User: My target is a VapC family toxin from a type II toxin-antitoxin system in Bacteroidota. How does the starting nanobody sit on it?

Target: MYYIDTDVLIHFLVNQNSSLHSQAKILLHQFVEEGNLSLSWLSIQEAAFVLAKLNQPNDVIITSLDFLTATIPINYGPAEFARAVTLAKLVGFKNFNDCLHTAIAEQYCTDLYTCNIKDFGIIKDHTFLNIHFVR

Starting design: QVQLVESGGGMVQPGGSLRLSCAASGFTFSDYILSWVRRAPGKGPEWVSDIDLRIGFPWYADSVKGRFTISRDNAKNTLYLQMNSLKPEDTALYYCARSPPSSEDEYDHWGQGTQVTVSS

Modelled complex:
Amino acid sequence: MYYIDTDVLIHFLVNQNSSLHSQAKILLHQFVEEGNLSLSWLSIQEAAFVLAKLNQPNDVIITSLDFLTATIPINYGPAEFARAVTLAKLVGFKNFNDCLHTAIAEQYCTDLYTCNIKDFGIIKDHTFLNIHFVR
Amino acid sequence: QVQLVESGGGMVQPGGSLRLSCAASGFTFSDYILSWVRRAPGKGPEWVSDIDLRIGFPWYADSVKGRFTISRDNAKNTLYLQMNSLKPEDTALYYCARSPPSSEDEYDHWGQGTQVTVSS
Repeated sequence: MYYIDTDVLIHFLVNQNSSLHSQAKILLHQFVEEGNLSLSWLSIQEAAFVLAKLNQPNDVIITSLDFLTATIPINYGPAEFARAVTLAKLVGFKNFNDCLHTAIAEQYCTDLYTCNIKDFGIIKDHTFLNIHFVR
Repeated sequence: QVQLVESGGGMVQPGGSLRLSCAASGFTFSDYILSWVRRAPGKGPEWVSDIDLRIGFPWYADSVKGRFTISRDNAKNTLYLQMNSLKPEDTALYYCARSPPSSEDEYDHWGQGTQVTVSS
């Protein structure tokens, strides 16, 4: 199973950068076709917020959320939160949600895809996940 | 043989609506990305919207977001474009186009186009 970080999801949903948009579309299509796509409720929550900040029309936001929730997103709870705190003690609390994404992905996934080289470049040394950078 | 046949174009006043259709045949409809591309007089092709029929997710050009809706009927192998709040700058020949499964940024087949004219 392959976990998609929120920044890759936004590049799939909205064309902010043509190269990243094209790469995100290829990845999501491949993972859906193979049955290997994993999203979390954390990513969907962040996507809803970001789409609104990007001034997307309500019908576009609703269509996007309907698509994402149909993937049967991974839930998380106290165990993933505790793991995220452990990671944040090692890499800093500045990007706690990246640690939480990692902890959630560790539950069901072997691989995590992100555009955030800065934060996941550090996190990669503290997880068994294979971190792939979309750039 | 792959065929894409557009229909539903016409003349409308600004603020009006039209629904375009693209009847597809000769391929497995749900395995492809289908697109609406338009060409205004004296201009090159402009991507309007596409839908990845494999995952059922649509995208729109910024100029049409909130006004146009792409949809399909898998039972009829037909793609639709609902165009609302039409503007004179929407005047164009509208084409239905198919992307090959291996290259989402290219078109391997085109329809003949259907004319949309928006004028007061």

Model: The structures and effects on binding are a prediction model's plausible estimates, not measurements. Numbering is sequential along each chain, not an antibody scheme.

The nanobody mainly uses CDR2. Its I55 and F57 cover a hydrophobic patch around target F12, L13, V32 and F67. Binder W59 lies against target F12, H21 and K25 and hydrogen-bonds to the F12 backbone. Binder P58 touches target T63, while R54 and framework K65 hydrogen-bond to target H29 and Q56, respectively.

User: What do the binder mutations F57M and W59L do?

Model: Computed binding drops sharply, so the start remains the baseline. The model cannot place this design reliably. Losing both aromatic rings probably removes much of the packing, though their effects cannot be separated here.

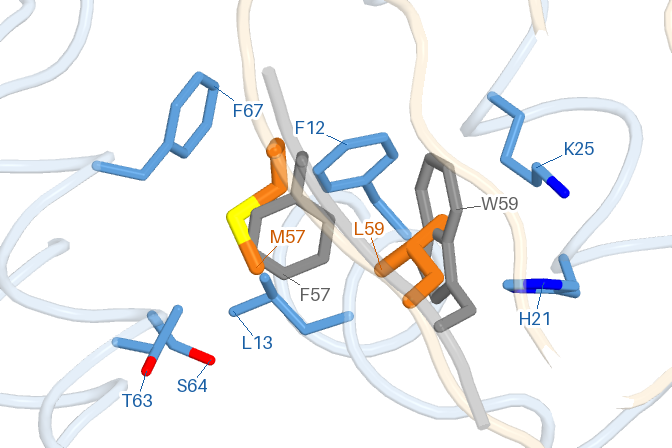
F57M and W59L near target F12, L13, K25 and F67, with old side chains gray, new ones orange and target residues blue. Each close-up shows one of several predicted models, with close polar atoms joined by dashes; only those that persist from model to model count as bonds in the text.

User: And I55P with F57L?

Model: This design is far less likely to bind, by the model, and has no dependable pose. Proline may distort CDR2, while leucine offers the hydrophobic patch less surface than phenylalanine.

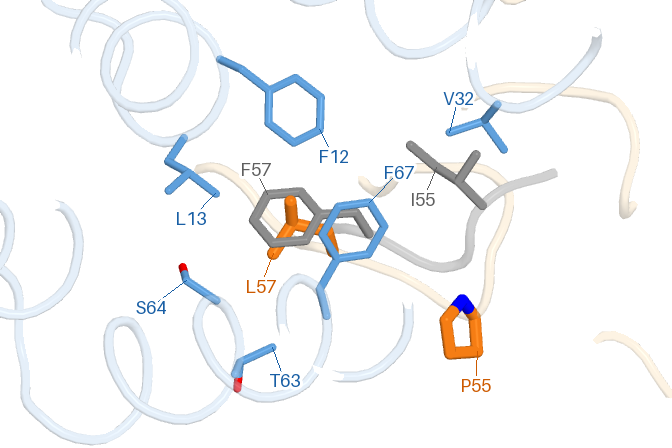
I55P and F57L beside target F12, L13, V32 and F67.

User: What about D50S with P58L?

Model: Predicted affinity decreases greatly, again without a trustworthy pose. In the baseline, binder D50 has no steady contact and P58 touches target T63. Proline's rigidity may support CDR2, but either mutation could be responsible.

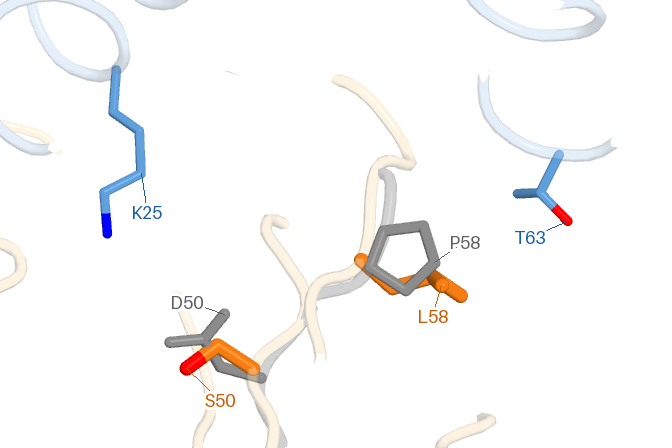
D50S and P58L with target K25 and T63.

User: How does I55L fare?

Model: It is predicted to bind more tightly and becomes the baseline. Leucine keeps isoleucine's contacts with target F12, V32 and F67 and also reaches H29. Binder D50 gains a salt bridge to target K25. Target H29 trades its hydrogen bond with binder R54 for one with D52, and meets binder P101. Branching farther from the backbone may let the loop settle more snugly.

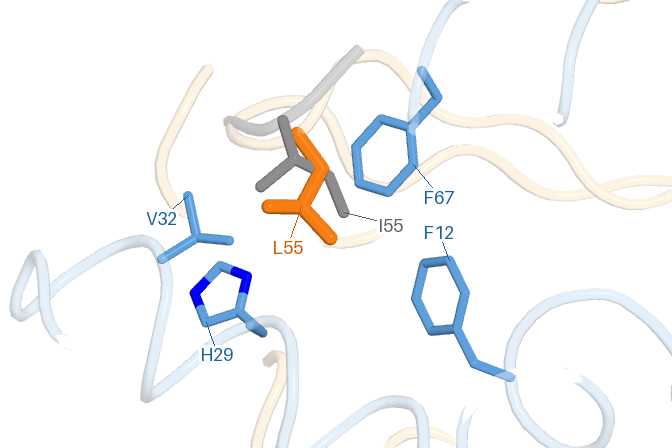
I55L among target F12, H29, V32 and F67.

User: What happens with S30I and E104S?

Model: Computed binding goes up, and both mutations carry forward. The contacts do not explain why. Binder position 30, in CDR1, has no steady contact either way. In CDR3, E104 gives up a salt bridge to target K25, and serine only grazes target S22 and K25. Binder D31 also ends up near the like-charged target E33.

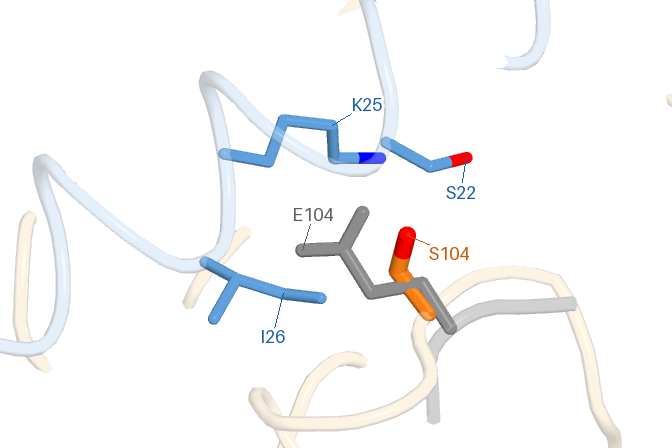
E104S beside target S22, K25 and I26.

User: And T28I with S104P?

Model: Predicted affinity increases, making this the baseline. Where serine hardly reached, proline rests against target S22, K25 and I26. Its ring may fit this helix face and steady CDR3. Binder position 28, in CDR1, makes no lasting contact, so proline is the likelier contributor, although no design isolates it.

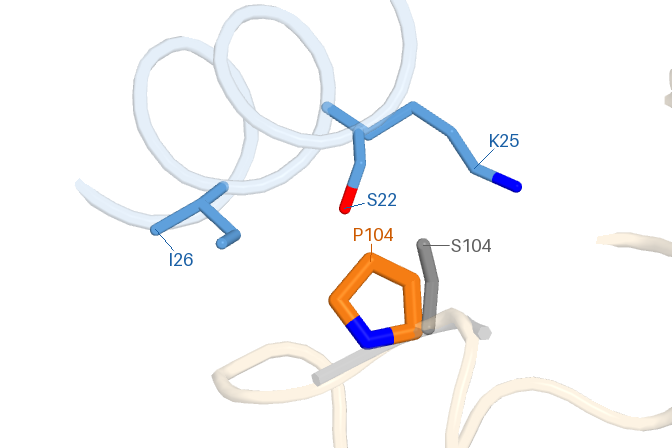
S104P beside target S22, K25 and I26.

User: What does D105A do?

Model: Computed binding is about unchanged, and the baseline keeps D105. This CDR3 aspartate hydrogen-bonds to target S22, which alanine merely brushes. The bond may be worth little because water can replace it.

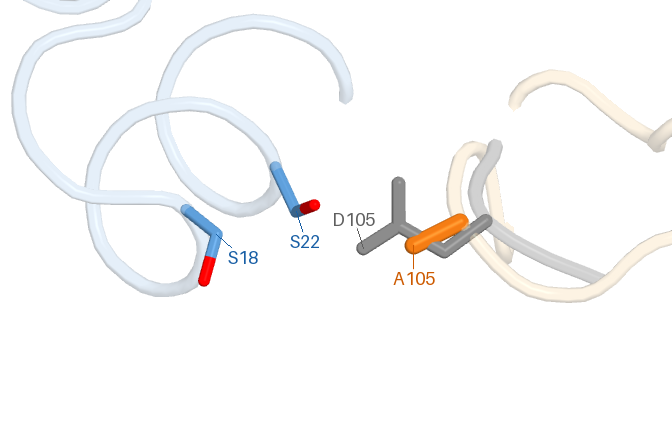
D105A near target S18 and S22.

User: How about R54K?

Model: The design is predicted to bind about equally well, so R54 stays. Lysine likewise lies against target H29 and E33 and forms the salt bridge to E33, suggesting that either long, positive side chain serves.

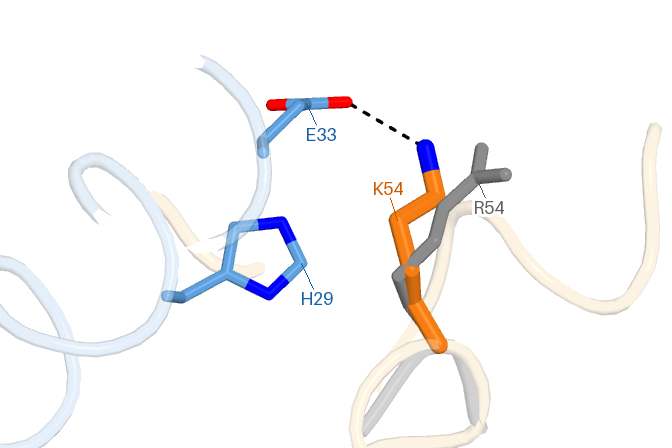
R54K with target H29 and E33.

User: What about F57L with P101Y?

Model: This pair is predicted to bind much more weakly. Leucine retains target F12 and F67 but loses L13, T63 and S64. In CDR3, tyrosine touches target H29 as proline did. However, binder L55 loses target H29, and binder P104 and D105 lose their contacts with target S22, so the bulkier ring may displace its neighbors.

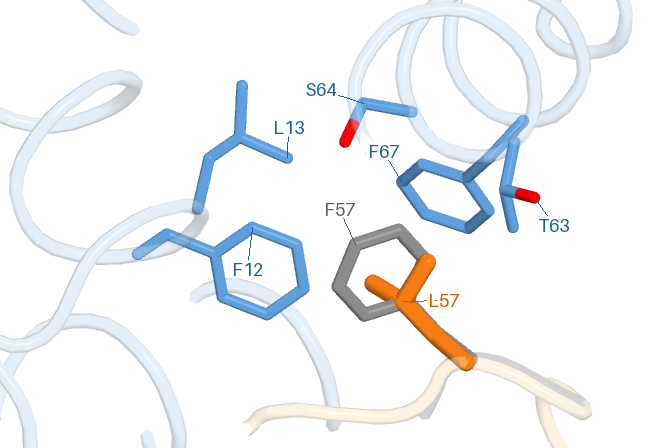
F57L against target F12, L13, T63, S64 and F67.

User: And F57L alone?

Model: Computed binding goes down, so the baseline holds. Leucine again loses target L13, T63 and S64, apparently unable to span the patch as an aromatic ring does. The decline is milder than with P101Y included, suggesting that tyrosine adds its own cost in that pair.

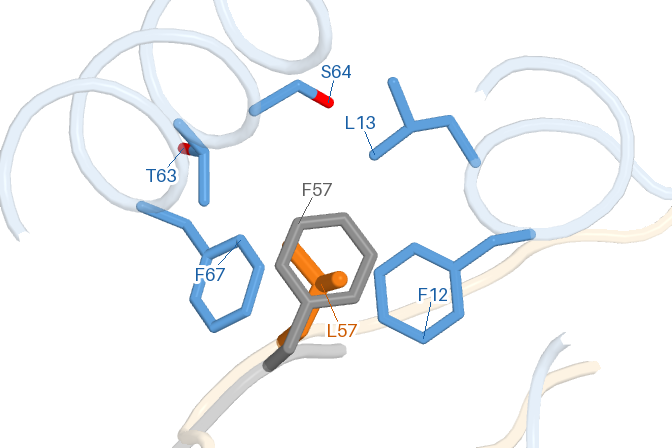
F57L with target F12, L13, T63, S64 and F67.

User: What do D50E and F57Y do together?

Model: Predicted affinity stays roughly level, and neither is kept. Glutamate preserves the salt bridge to target K25. Tyrosine covers the same residues as phenylalanine and adds a hydrogen bond to target S64, with no evident net benefit for the pair.

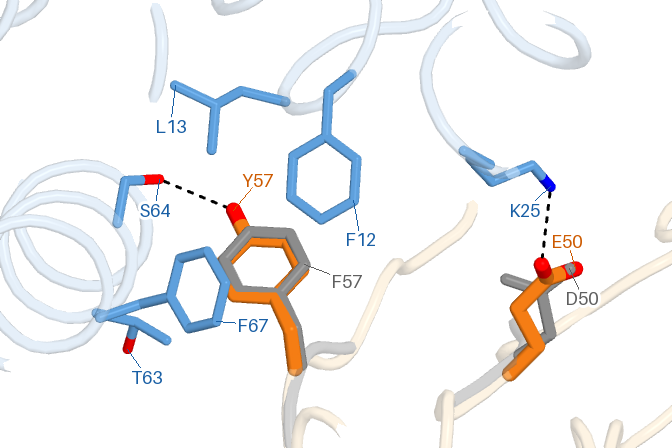
D50E and F57Y near target F12, K25, S64 and F67.

User: How do D52H and R54H fare?

Model: The design is predicted to bind worse than the baseline. Binder H52 still hydrogen-bonds to target H29 but no longer nestles against it. Binder H54 loses target H29 and only skims E33, without the salt bridge. Binder L55 also loses target F12 and H29, and D105 its bond to target S22. Histidine, mostly neutral and shorter than arginine, probably suits target E33 poorly, though either mutation may contribute.

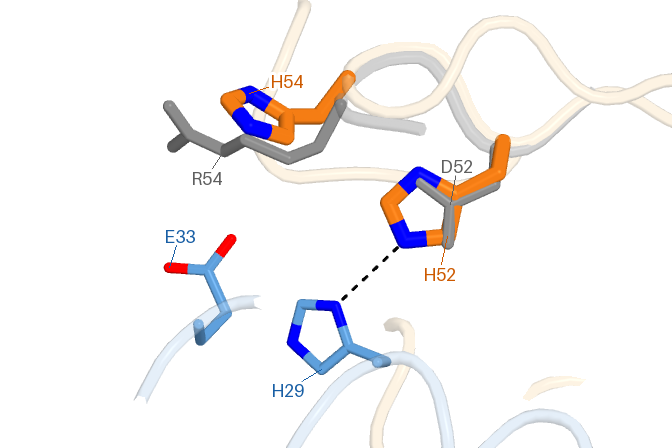
D52H and R54H beside target H29 and E33.

User: And R54Y with L55V?

Model: Computed binding hardly moves, leaving the baseline in place. Tyrosine forfeits the salt bridge but keeps touching target H29 and E33 and adds V32. The shorter valine loses target F12. Tyrosine's extra packing may offset those losses.

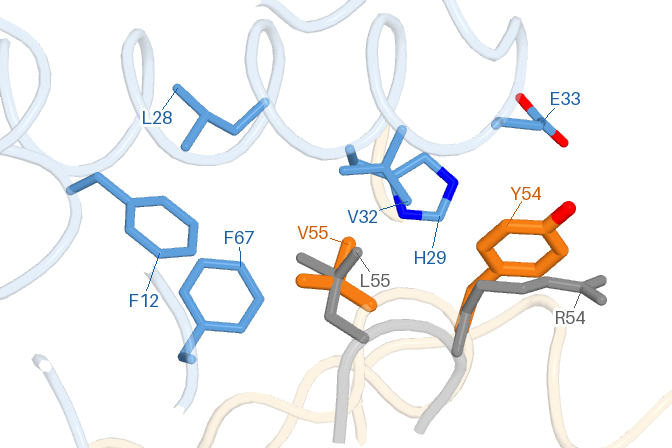
R54Y and L55V among target F12, H29, V32 and E33.

User: What about L55V with F57Y?

Model: Predicted affinity decreases, and the pair is dropped. Valine again loses target F12, while tyrosine hydrogen-bonds to target S64 but loses T63. Each mutation is tolerated in another pairing, so their effects may depend on how these neighbors share the patch.

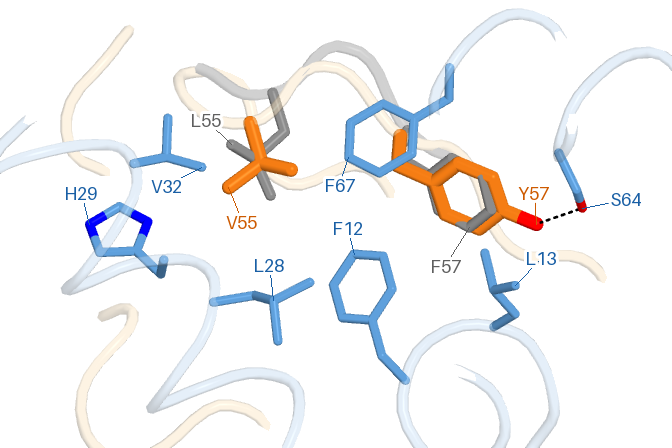
L55V and F57Y near target F12, V32, S64 and F67.

User: What happens with F57T and P101K?

Model: By the model, this design is much less likely to bind than the baseline, and its placement is uncertain. Threonine is probably too small and polar for the hydrophobic patch, and lysine may fit poorly beside target H29.

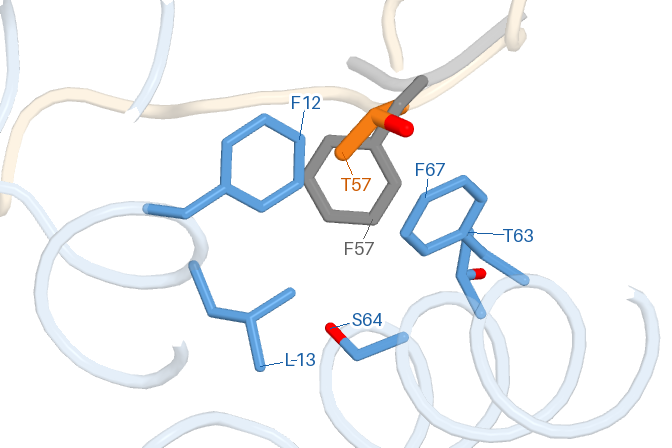
F57T with target F12, L13, T63, S64 and F67.

User: Which design is best overall?

Model: The one carrying T28I, S30I, I55L and E104P. It is predicted to bind far more tightly than the start, with a confidently modelled interface.

Final design: QVQLVESGGGMVQPGGSLRLSCAASGFIFIDYILSWVRRAPGKGPEWVSDIDLRLGFPWYADSVKGRFTISRDNAKNTLYLQMNSLKPEDTALYYCARSPPSSPDEYDHWGQGTQVTVSS

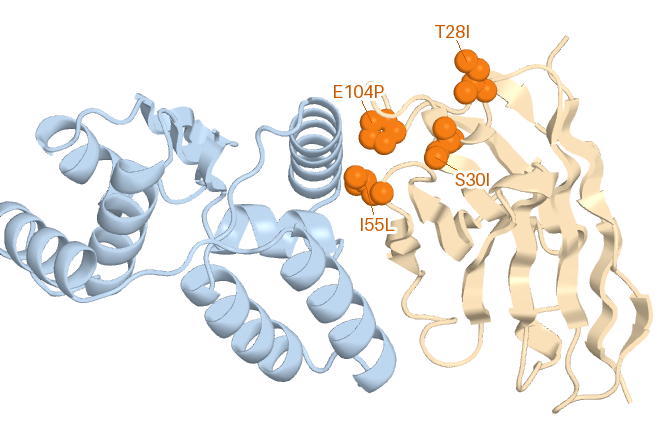
The whole final complex, with the target pale blue, the binder pale orange and side chains that differ from the start as orange spheres.

User: What does this target want from a binder?

Model: The predictions favor a hydrophobic CDR2 core around target F12 and F67: leucine at binder position 55 and an aromatic ring at 57, alongside P58 and W59, which change only in paired mutations.

Around that core, they favor an acidic binder residue at 50 facing target K25, and binder D52 and P101 against target H29. Binder position 54 accepts arginine or lysine near target E33, or tyrosine when paired with L55V. In CDR3, proline at 104 appears to suit the target helix, while the hydrogen bond from D105 seems dispensable.

They argue against shrinking binder F57, and against the combinations that put proline at 55, leucine at 58 or 59, histidines at 52 and 54, tyrosine or lysine at 101, or V55 beside Y57.